Tuning a minibinder against CheX

The target is the chemotaxis phosphatase CheX from Marinitoga: MERKKIIIGIKKSETVLRNLTGMDIIMEFDKLLISKLNNIINNKSYTLYQTAISKEKKWDFYFTMLSDEFLKFLALVEHYSQIDTIEAEDVLDSFLEIGNIICGNVISVLTSGHNEVKFAIPILLKSSEIKSLTVNAIKIKFEVKETDITGYLLFAFNEGDRNVY

The starting design is this minibinder: EFRFLRRQFKKMFEEAKGNPNPEESEKIMERMVEVFKSLNPEYKKNILEFMKKFDPEMFKEFLKVLKEFQ

Folding the sequences together gives this model.
Amino acid sequence: MERKKIIIGIKKSETVLRNLTGMDIIMEFDKLLISKLNNIINNKSYTLYQTAISKEKKWDFYFTMLSDEFLKFLALVEHYSQIDTIEAEDVLDSFLEIGNIICGNVISVLTSGHNEVKFAIPILLKSSEIKSLTVNAIKIKFEVKETDITGYLLFAFNEGDRNVY
Amino acid sequence: EFRFLRRQFKKMFEEAKGNPNPEESEKIMERMVEVFKSLNPEYKKNILEFMKKFDPEMFKEFLKVLKEFQ
């Protein structure tokens, strides 16, 4: 059930990114696993964090991509001739914006059966803020046809009950 | 803030405006609407303000296409 919702959200994200960039972007569900968050993300990745709360549930969402994979993608989209000339602030802003789109489509599908869901503003996590907690992790194959861009996106989450007494 | 999305919307406006084929120009506007509809409310507000300032004439056309699809 959640696998089907996840695939729908990934397809929506693929469509939006294709329309936004004009590129032949492929995003495919690879696998779902249970892992410690700090085994999934590290200091060589960019990570977006967002929470959501309903009356009965709470969610923590994490979207991460290896920094060198994202930089190659961004350089292609923005037509940069050299990756190392991209300003750090622009990379972070771009990851936040792109990650918001990808996470938003998946989060929307995952929370669609719940009433009055409130979403926090997404933020970028520093590697020092990454905790050793157990999450569901979705590995998503990511590529751009007719280019050498290929890699993976990782979307992690946990769902908990709110104490409503 | 929102610099990446603003650059992409600017590129799409310029591509649509520069296109001599009205049918292709409308397809580009439909792409813009599809992206816009996927944005959260804060991003939607920011992008609307940007488009209105950047090119008020194309912004009017964008709103027409947006109404047709929702």

Every structure and every effect on binding described here comes from computation, not from experiment.

Problem: What happens when the binder takes Phe4Leu in its first helix and Asn40Arg in a loop?

Solution: Predicted affinity falls sharply. Leu4 still rests on the target's Val77, Ser94 and Ile98, but loses the ring's contacts with Leu20, Leu74 and Glu78. Arg40 trades a hydrogen bond to the target's Asn100 for packing on Asn100 and Pro122. An underfilled pocket is a plausible cause, though either mutation could be responsible. The starting design remains the parent.

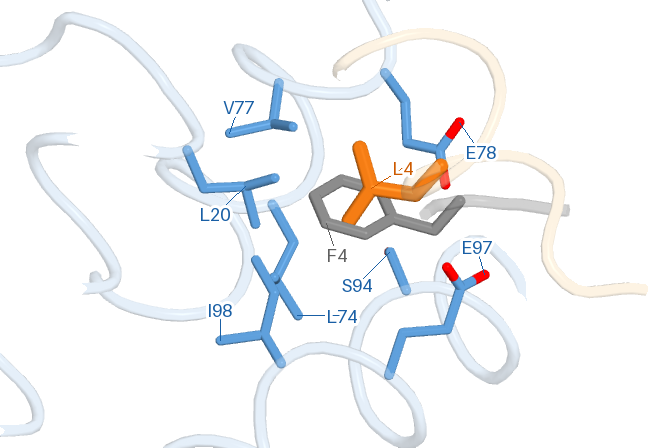
Phe4Leu, with the old side chain in gray, the new one in orange and target residues, including Val77, Ser94 and Ile98, in blue. Only one of the repeated predictions is pictured each time, with dashes for its possible hydrogen bonds; the text follows the consensus of the predictions, so the two can differ.

Problem: How does a candidate with Leu5His in the first helix and Val35Tyr in the second fare?

Solution: It is a much poorer predicted binder, and cannot be placed reliably on the target. In the parent, Leu5 and Val35 both touch the target's Leu20, with Val35 also reaching Val16 and Asn19. Larger, more polar groups may fit this greasy patch badly.

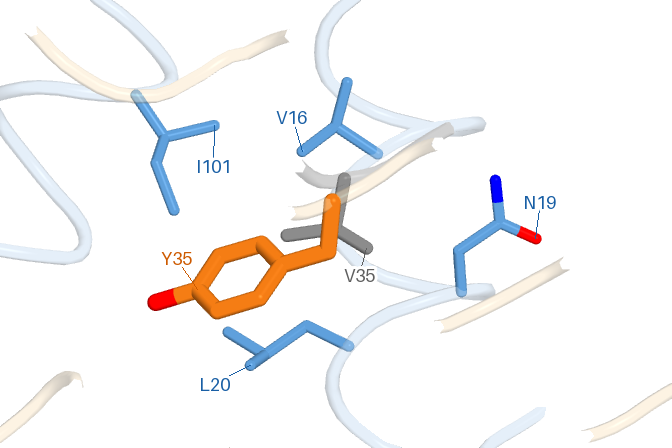
Val35Tyr near the target's Val16, Asn19 and Leu20.

Problem: What about Arg3Glu in the first helix with Glu42Leu in the third?

Solution: The pair is predicted to be strongly deleterious. Binder position 3 keeps its backbone hydrogen bond to the target's Glu97 but loses its salt bridge to Asp93, while Leu42 gains packing on the target's Ile121. A glutamate is probably unwelcome among so many acids, although its effect is not isolated.

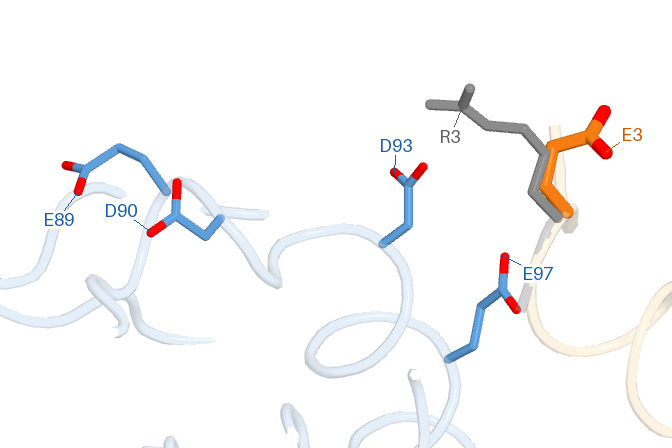
Arg3Glu beside the target's Asp90, Asp93 and Glu97.

Problem: What does Leu5Arg do alone?

Solution: Predicted affinity decreases steeply, and no trustworthy binding mode emerges. The parent's Leu5 lies against the target's Leu20 and Glu97. Arginine might seem a good partner for that glutamate, but this result and the histidine candidate suggest that the position needs nonpolar packing.

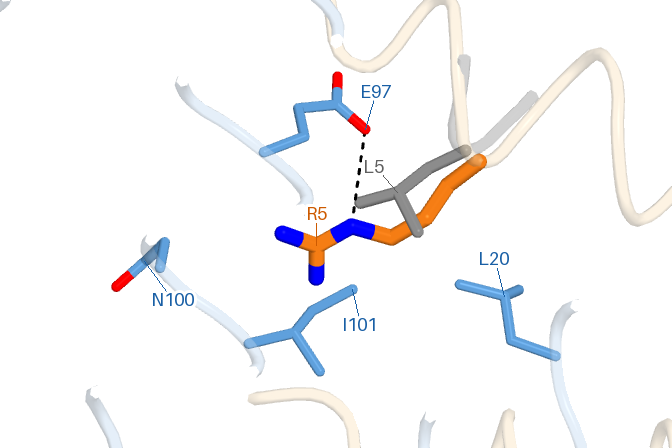
Leu5Arg with the target's Leu20, Glu97 and Ile101.

Problem: How does Arg31Ile, in the second helix, combine with Glu42Leu?

Solution: Predicted affinity is lower. Ile31 still touches the target's Asn19 but cannot make arginine's hydrogen bond to its backbone, and Leu42 again meets the target's Ile121. Elsewhere, the binder's Arg3 and Gln8 lose polar links to Asp93 and Glu78. The cost cannot be assigned to one mutation.

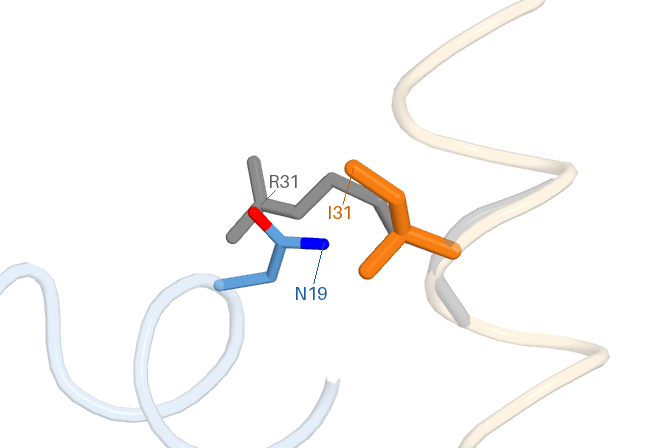
Arg31Ile at the target's Asn19, with the old binder laid onto the new pose.

Problem: What comes of Lys11Arg in the first helix and Leu39Phe in the loop after the second?

Solution: This candidate is a better predicted binder. Lys11 donated a hydrogen bond to the backbone of the target's Val77, whereas Arg11 forms a salt bridge with Glu78. Phe39 covers the target's Ile101, as leucine did, with a broader nonpolar face. Either change could help, and both pass into the new parent.

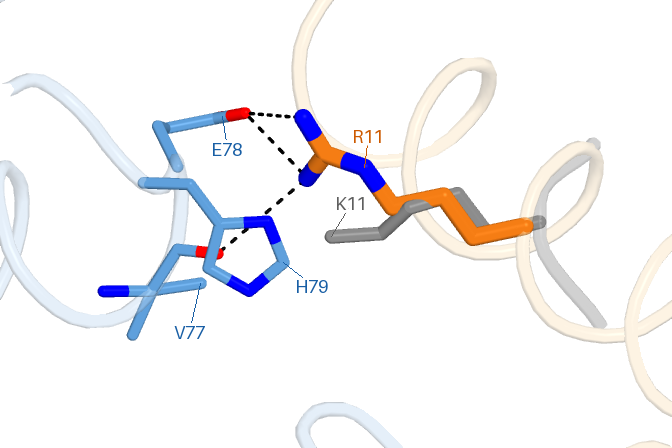
Lys11Arg near the target's Val77, Glu78 and His79.

Problem: What is the effect of Phe2Leu, at the binder's N-terminal end?

Solution: Predicted affinity rises. Phe2 only grazed the target's Glu97, but Leu2 settles against it. A glutamate has a short hydrocarbon stretch below its charge, and the smaller leucine may reach that more easily than a rigid ring. Leu2 joins the parent.

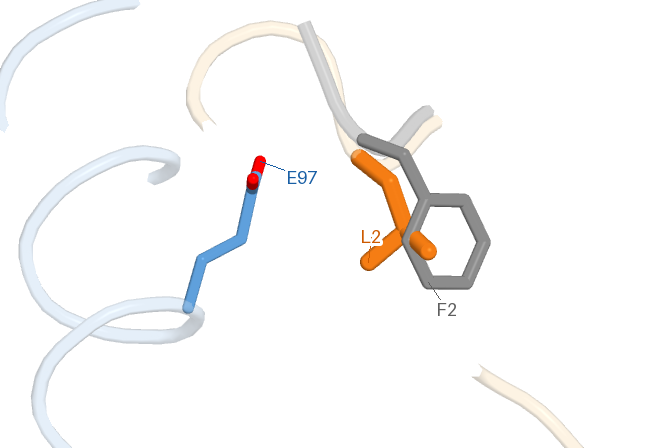
Phe2Leu next to the target's Glu97.

Problem: And the same swap in the first helix, Phe9Leu?

Solution: Here it is predicted to be deleterious. The binder's Phe9 makes marginal contact with the target's Leu20, and Leu9 has no lasting contact at all. So light a touch may not explain the loss; the ring could also support the binder's own fold. Phe9 stays.

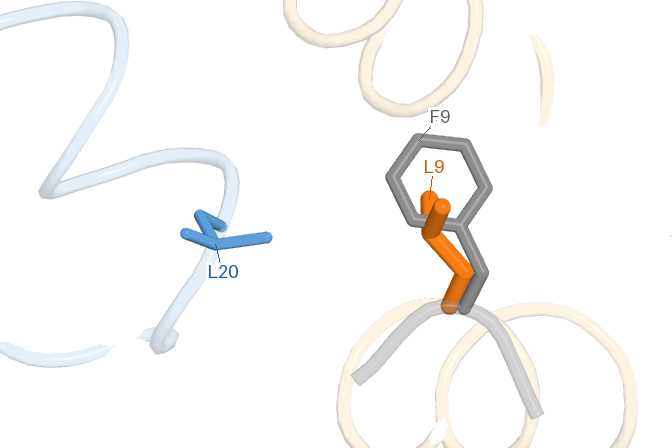
Phe9Leu and the target's Leu20.

Problem: How do Arg31Lys and Glu34Phe, both in the second helix, perform?

Solution: Predicted affinity increases. Lys31 keeps packing on the target's Asn19, though the hydrogen bond goes. Glu34 scarcely reached the target, while Phe34 lies across its Thr15 and Val16. The added nonpolar contact is the likelier source of the gain, but the two mutations are not separated. Both are carried forward.

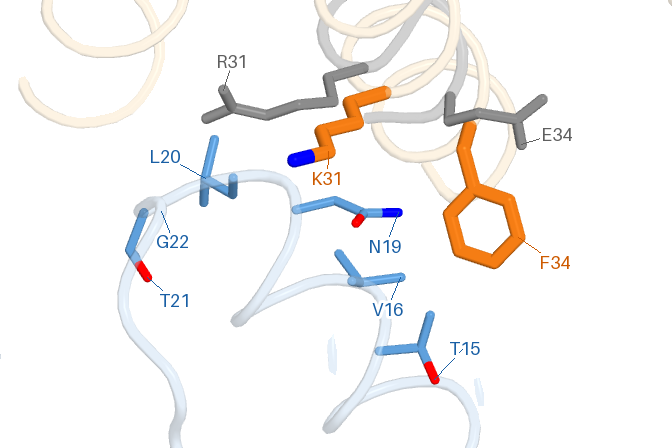
Arg31Lys and Glu34Phe along the target's Thr15, Val16 and Asn19.

Problem: What does Arg3Leu do to this parent?

Solution: It is predicted to be neutral. The binder's Arg3 now pairs with the target's Asp90, and leucine gives up that salt bridge while keeping the backbone hydrogen bond to Glu97. The bridge appears dispensable, which hints that the earlier glutamate added repulsion. The parent keeps Arg3.

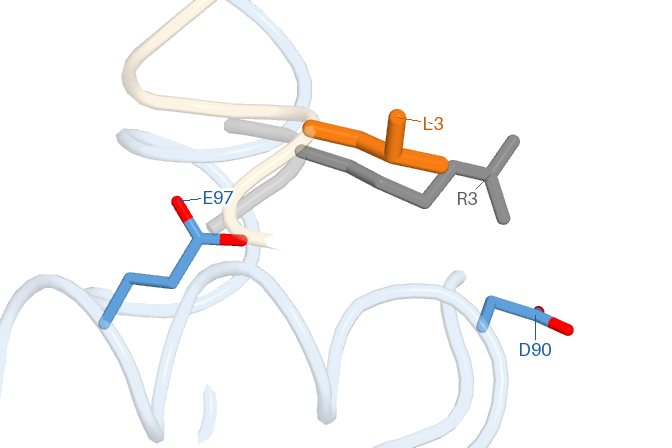
Arg3Leu with the target's Asp90 and Glu97.

Problem: What follows from Met12Phe in the first helix and Tyr43Glu in the third?

Solution: Predicted affinity is far lower. Phe12 touches the target's Leu20 just as methionine did. Glu43, however, largely loses tyrosine's packing on the target's Asn100 and Ile101, and the binder's Asn40 stops hydrogen bonding to Asn100. Replacing a ring with an acid near the target's Glu97 is the more obvious suspect, though unproven.

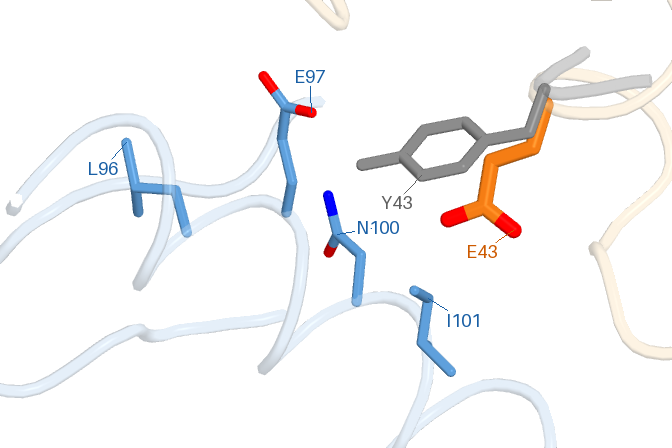
Tyr43Glu near the target's Glu97, Asn100 and Ile101.

Problem: What does the loop mutation Phe39Val do?

Solution: It makes a far poorer predicted binder. Val39 no longer holds contact with the target's Ile101, and the binder's Leu5 loses that residue too. Leucine and phenylalanine both reach Ile101 from position 39, so valine is probably too short.

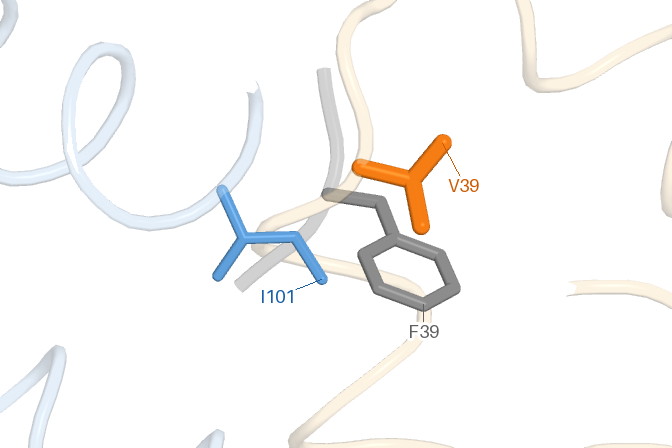
Phe39Val and the target's Ile101.

Problem: What if Phe9Met is paired with Phe39Leu?

Solution: Predicted affinity falls. Met9 loses the ring's contact with the target's Leu20, while Leu39 still packs on the target's Ile101. This fits the earlier loss with leucine at position 9, although the smaller side chain at 39 may share the cost.

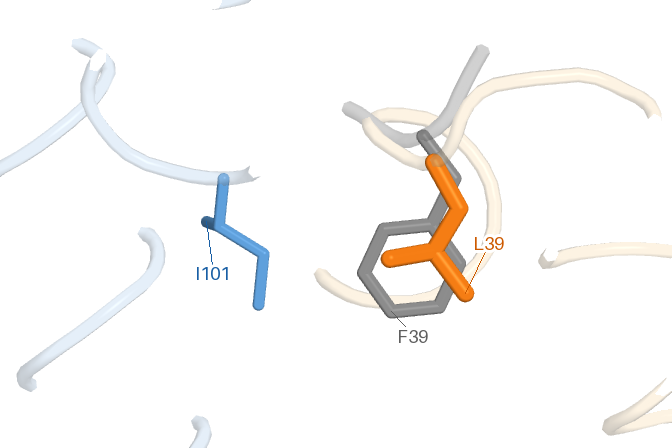
Phe39Leu beside the target's Ile101.

Problem: How does the binder respond to Phe34Leu with Tyr43Asn?

Solution: The combination is predicted to be deleterious. Leu34 only brushes the target's Thr15 and Val16. Asn43 hydrogen bonds to the target's Asn100 but gives up tyrosine's packing there and on Ile101. One new polar link apparently cannot replace two aromatic surfaces.

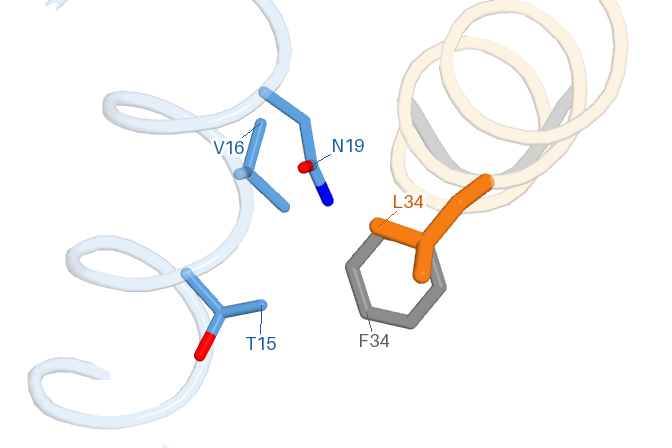
Phe34Leu near the target's Thr15, Val16 and Asn19.

Problem: What is the result of Ser38Arg, at the end of the second helix?

Solution: Predicted affinity decreases greatly. Ser38 sits just off the target's Lys12, Val16, Ile101 and Asn105. Arg38 packs on Val16, but the binder shifts, and its Gln8 and Arg11 both lose the target's Ser81. The gap may be too narrow for a long side chain.

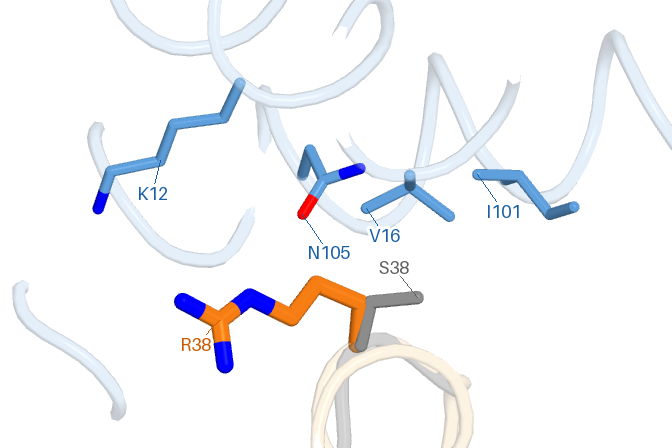
Ser38Arg among the target's Lys12, Val16, Ile101 and Asn105.

Problem: How does Phe4Thr fare alongside Ser38Trp?

Solution: The candidate is a much poorer predicted binder, with no dependable placement on the target. Threonine removes the ring that lay on the target's Val77, Glu78, Ser94 and Ile98, and tryptophan adds bulk where serine hardly touched. Shrinking position 4 and enlarging 38 both echo earlier losses, so either could suffice.

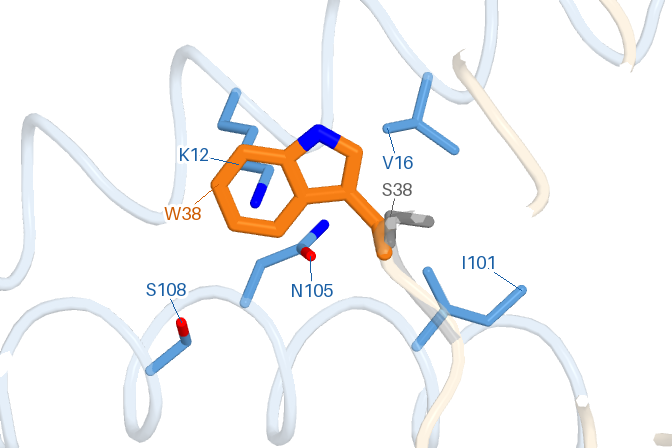
Ser38Trp near the target's Lys12, Val16 and Asn105, with the variant laid onto the earlier design's pose.

Problem: What do Leu2Ile and Gln8Pro do near the start of the chain?

Solution: Predicted affinity falls a long way. Ile2 loses contact with the target's Glu97. Pro8 packs on the target's Leu20, Val77 and Ser94 but lacks glutamine's hydrogen bond to Ser81. The binder moves, and its Arg3 loses Asp90 and Glu97. Proline has no backbone NH and may distort the first helix, though isoleucine could contribute.

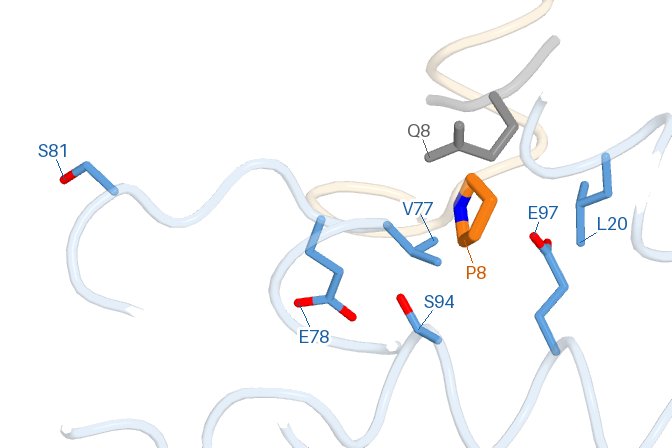
Gln8Pro with the target's Leu20, Val77, Ser81 and Ser94.

Problem: What does Arg7Lys change in the first helix?

Solution: Predicted affinity is about the same. Arg7 forms a salt bridge with the target's Glu78 and leans on Ile83, whereas Lys7 hydrogen bonds to the Glu78 backbone. The binder's Arg3 picks up a bridge to Glu78, which may compensate. Arg7 is retained.

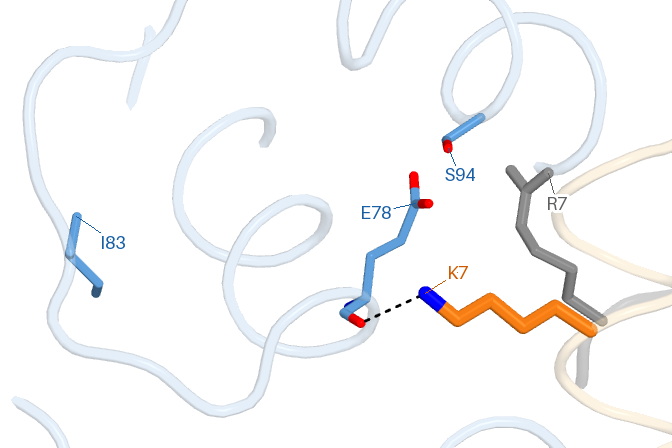
Arg7Lys near the target's Glu78 and Ile83.

Problem: What about Glu42Val in the third helix?

Solution: The mutation is predicted to be neutral, and the parent stands. Neither side chain makes lasting contact with the target, so the swap has little to act on.

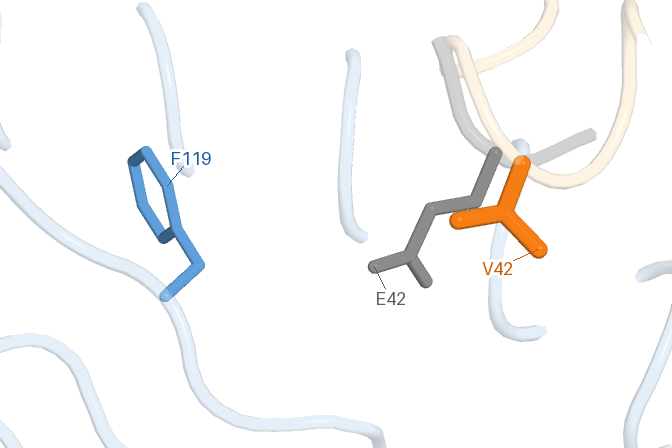
Glu42Val with the target's Phe119.

The best design overall carries Phe2Leu, Lys11Arg, Arg31Lys, Glu34Phe and Leu39Phe. It is a far better predicted binder than the start, and its interface is modelled with confidence.

Its sequence is: ELRFLRRQFKRMFEEAKGNPNPEESEKIMEKMVFVFKSFNPEYKKNILEFMKKFDPEMFKEFLKVLKEFQ

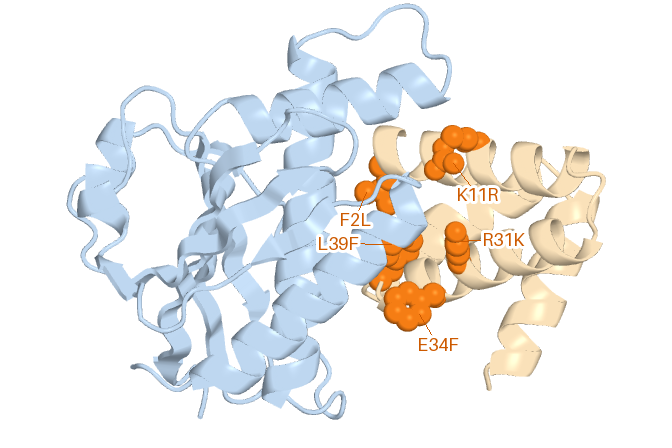
The final complex, with the target in pale blue, the binder in pale orange and the side chains that differ from the start as orange spheres.

The predictions favor nonpolar packing of the right size. In the binder's first helix, that means a large ring at position 4, against the target's Val77, Ser94 and Ile98, and leucine at 5, against Leu20 and Ile101. Phenylalanine does best among the residues tried at binder position 9, and leucine at 2. The backbone of binder residues 3 to 5 hydrogen bonds to the target's Glu97, a natural partner for the start of a helix.

Farther along, the predictions favor rings at binder position 34, over the target's Thr15 and Val16, at 39, on Ile101, and at 43, on Asn100 and Ile101, with a compact valine at 35. Only at 39 is the ring's removal tested alone. Around the rim, the binder's Arg7, Gln8 and Arg11 meet the target's Glu78 and Ser81, and Asn40 meets Asn100, but individual salt bridges seem negotiable: position 3 accepts leucine and 7 accepts lysine.

The predictions argue against a charge at binder position 5, a short side chain at 39 and bulk at 38. On the weaker evidence of paired mutations, they also discourage acids at 3 and 43, tyrosine at 35 and proline at 8.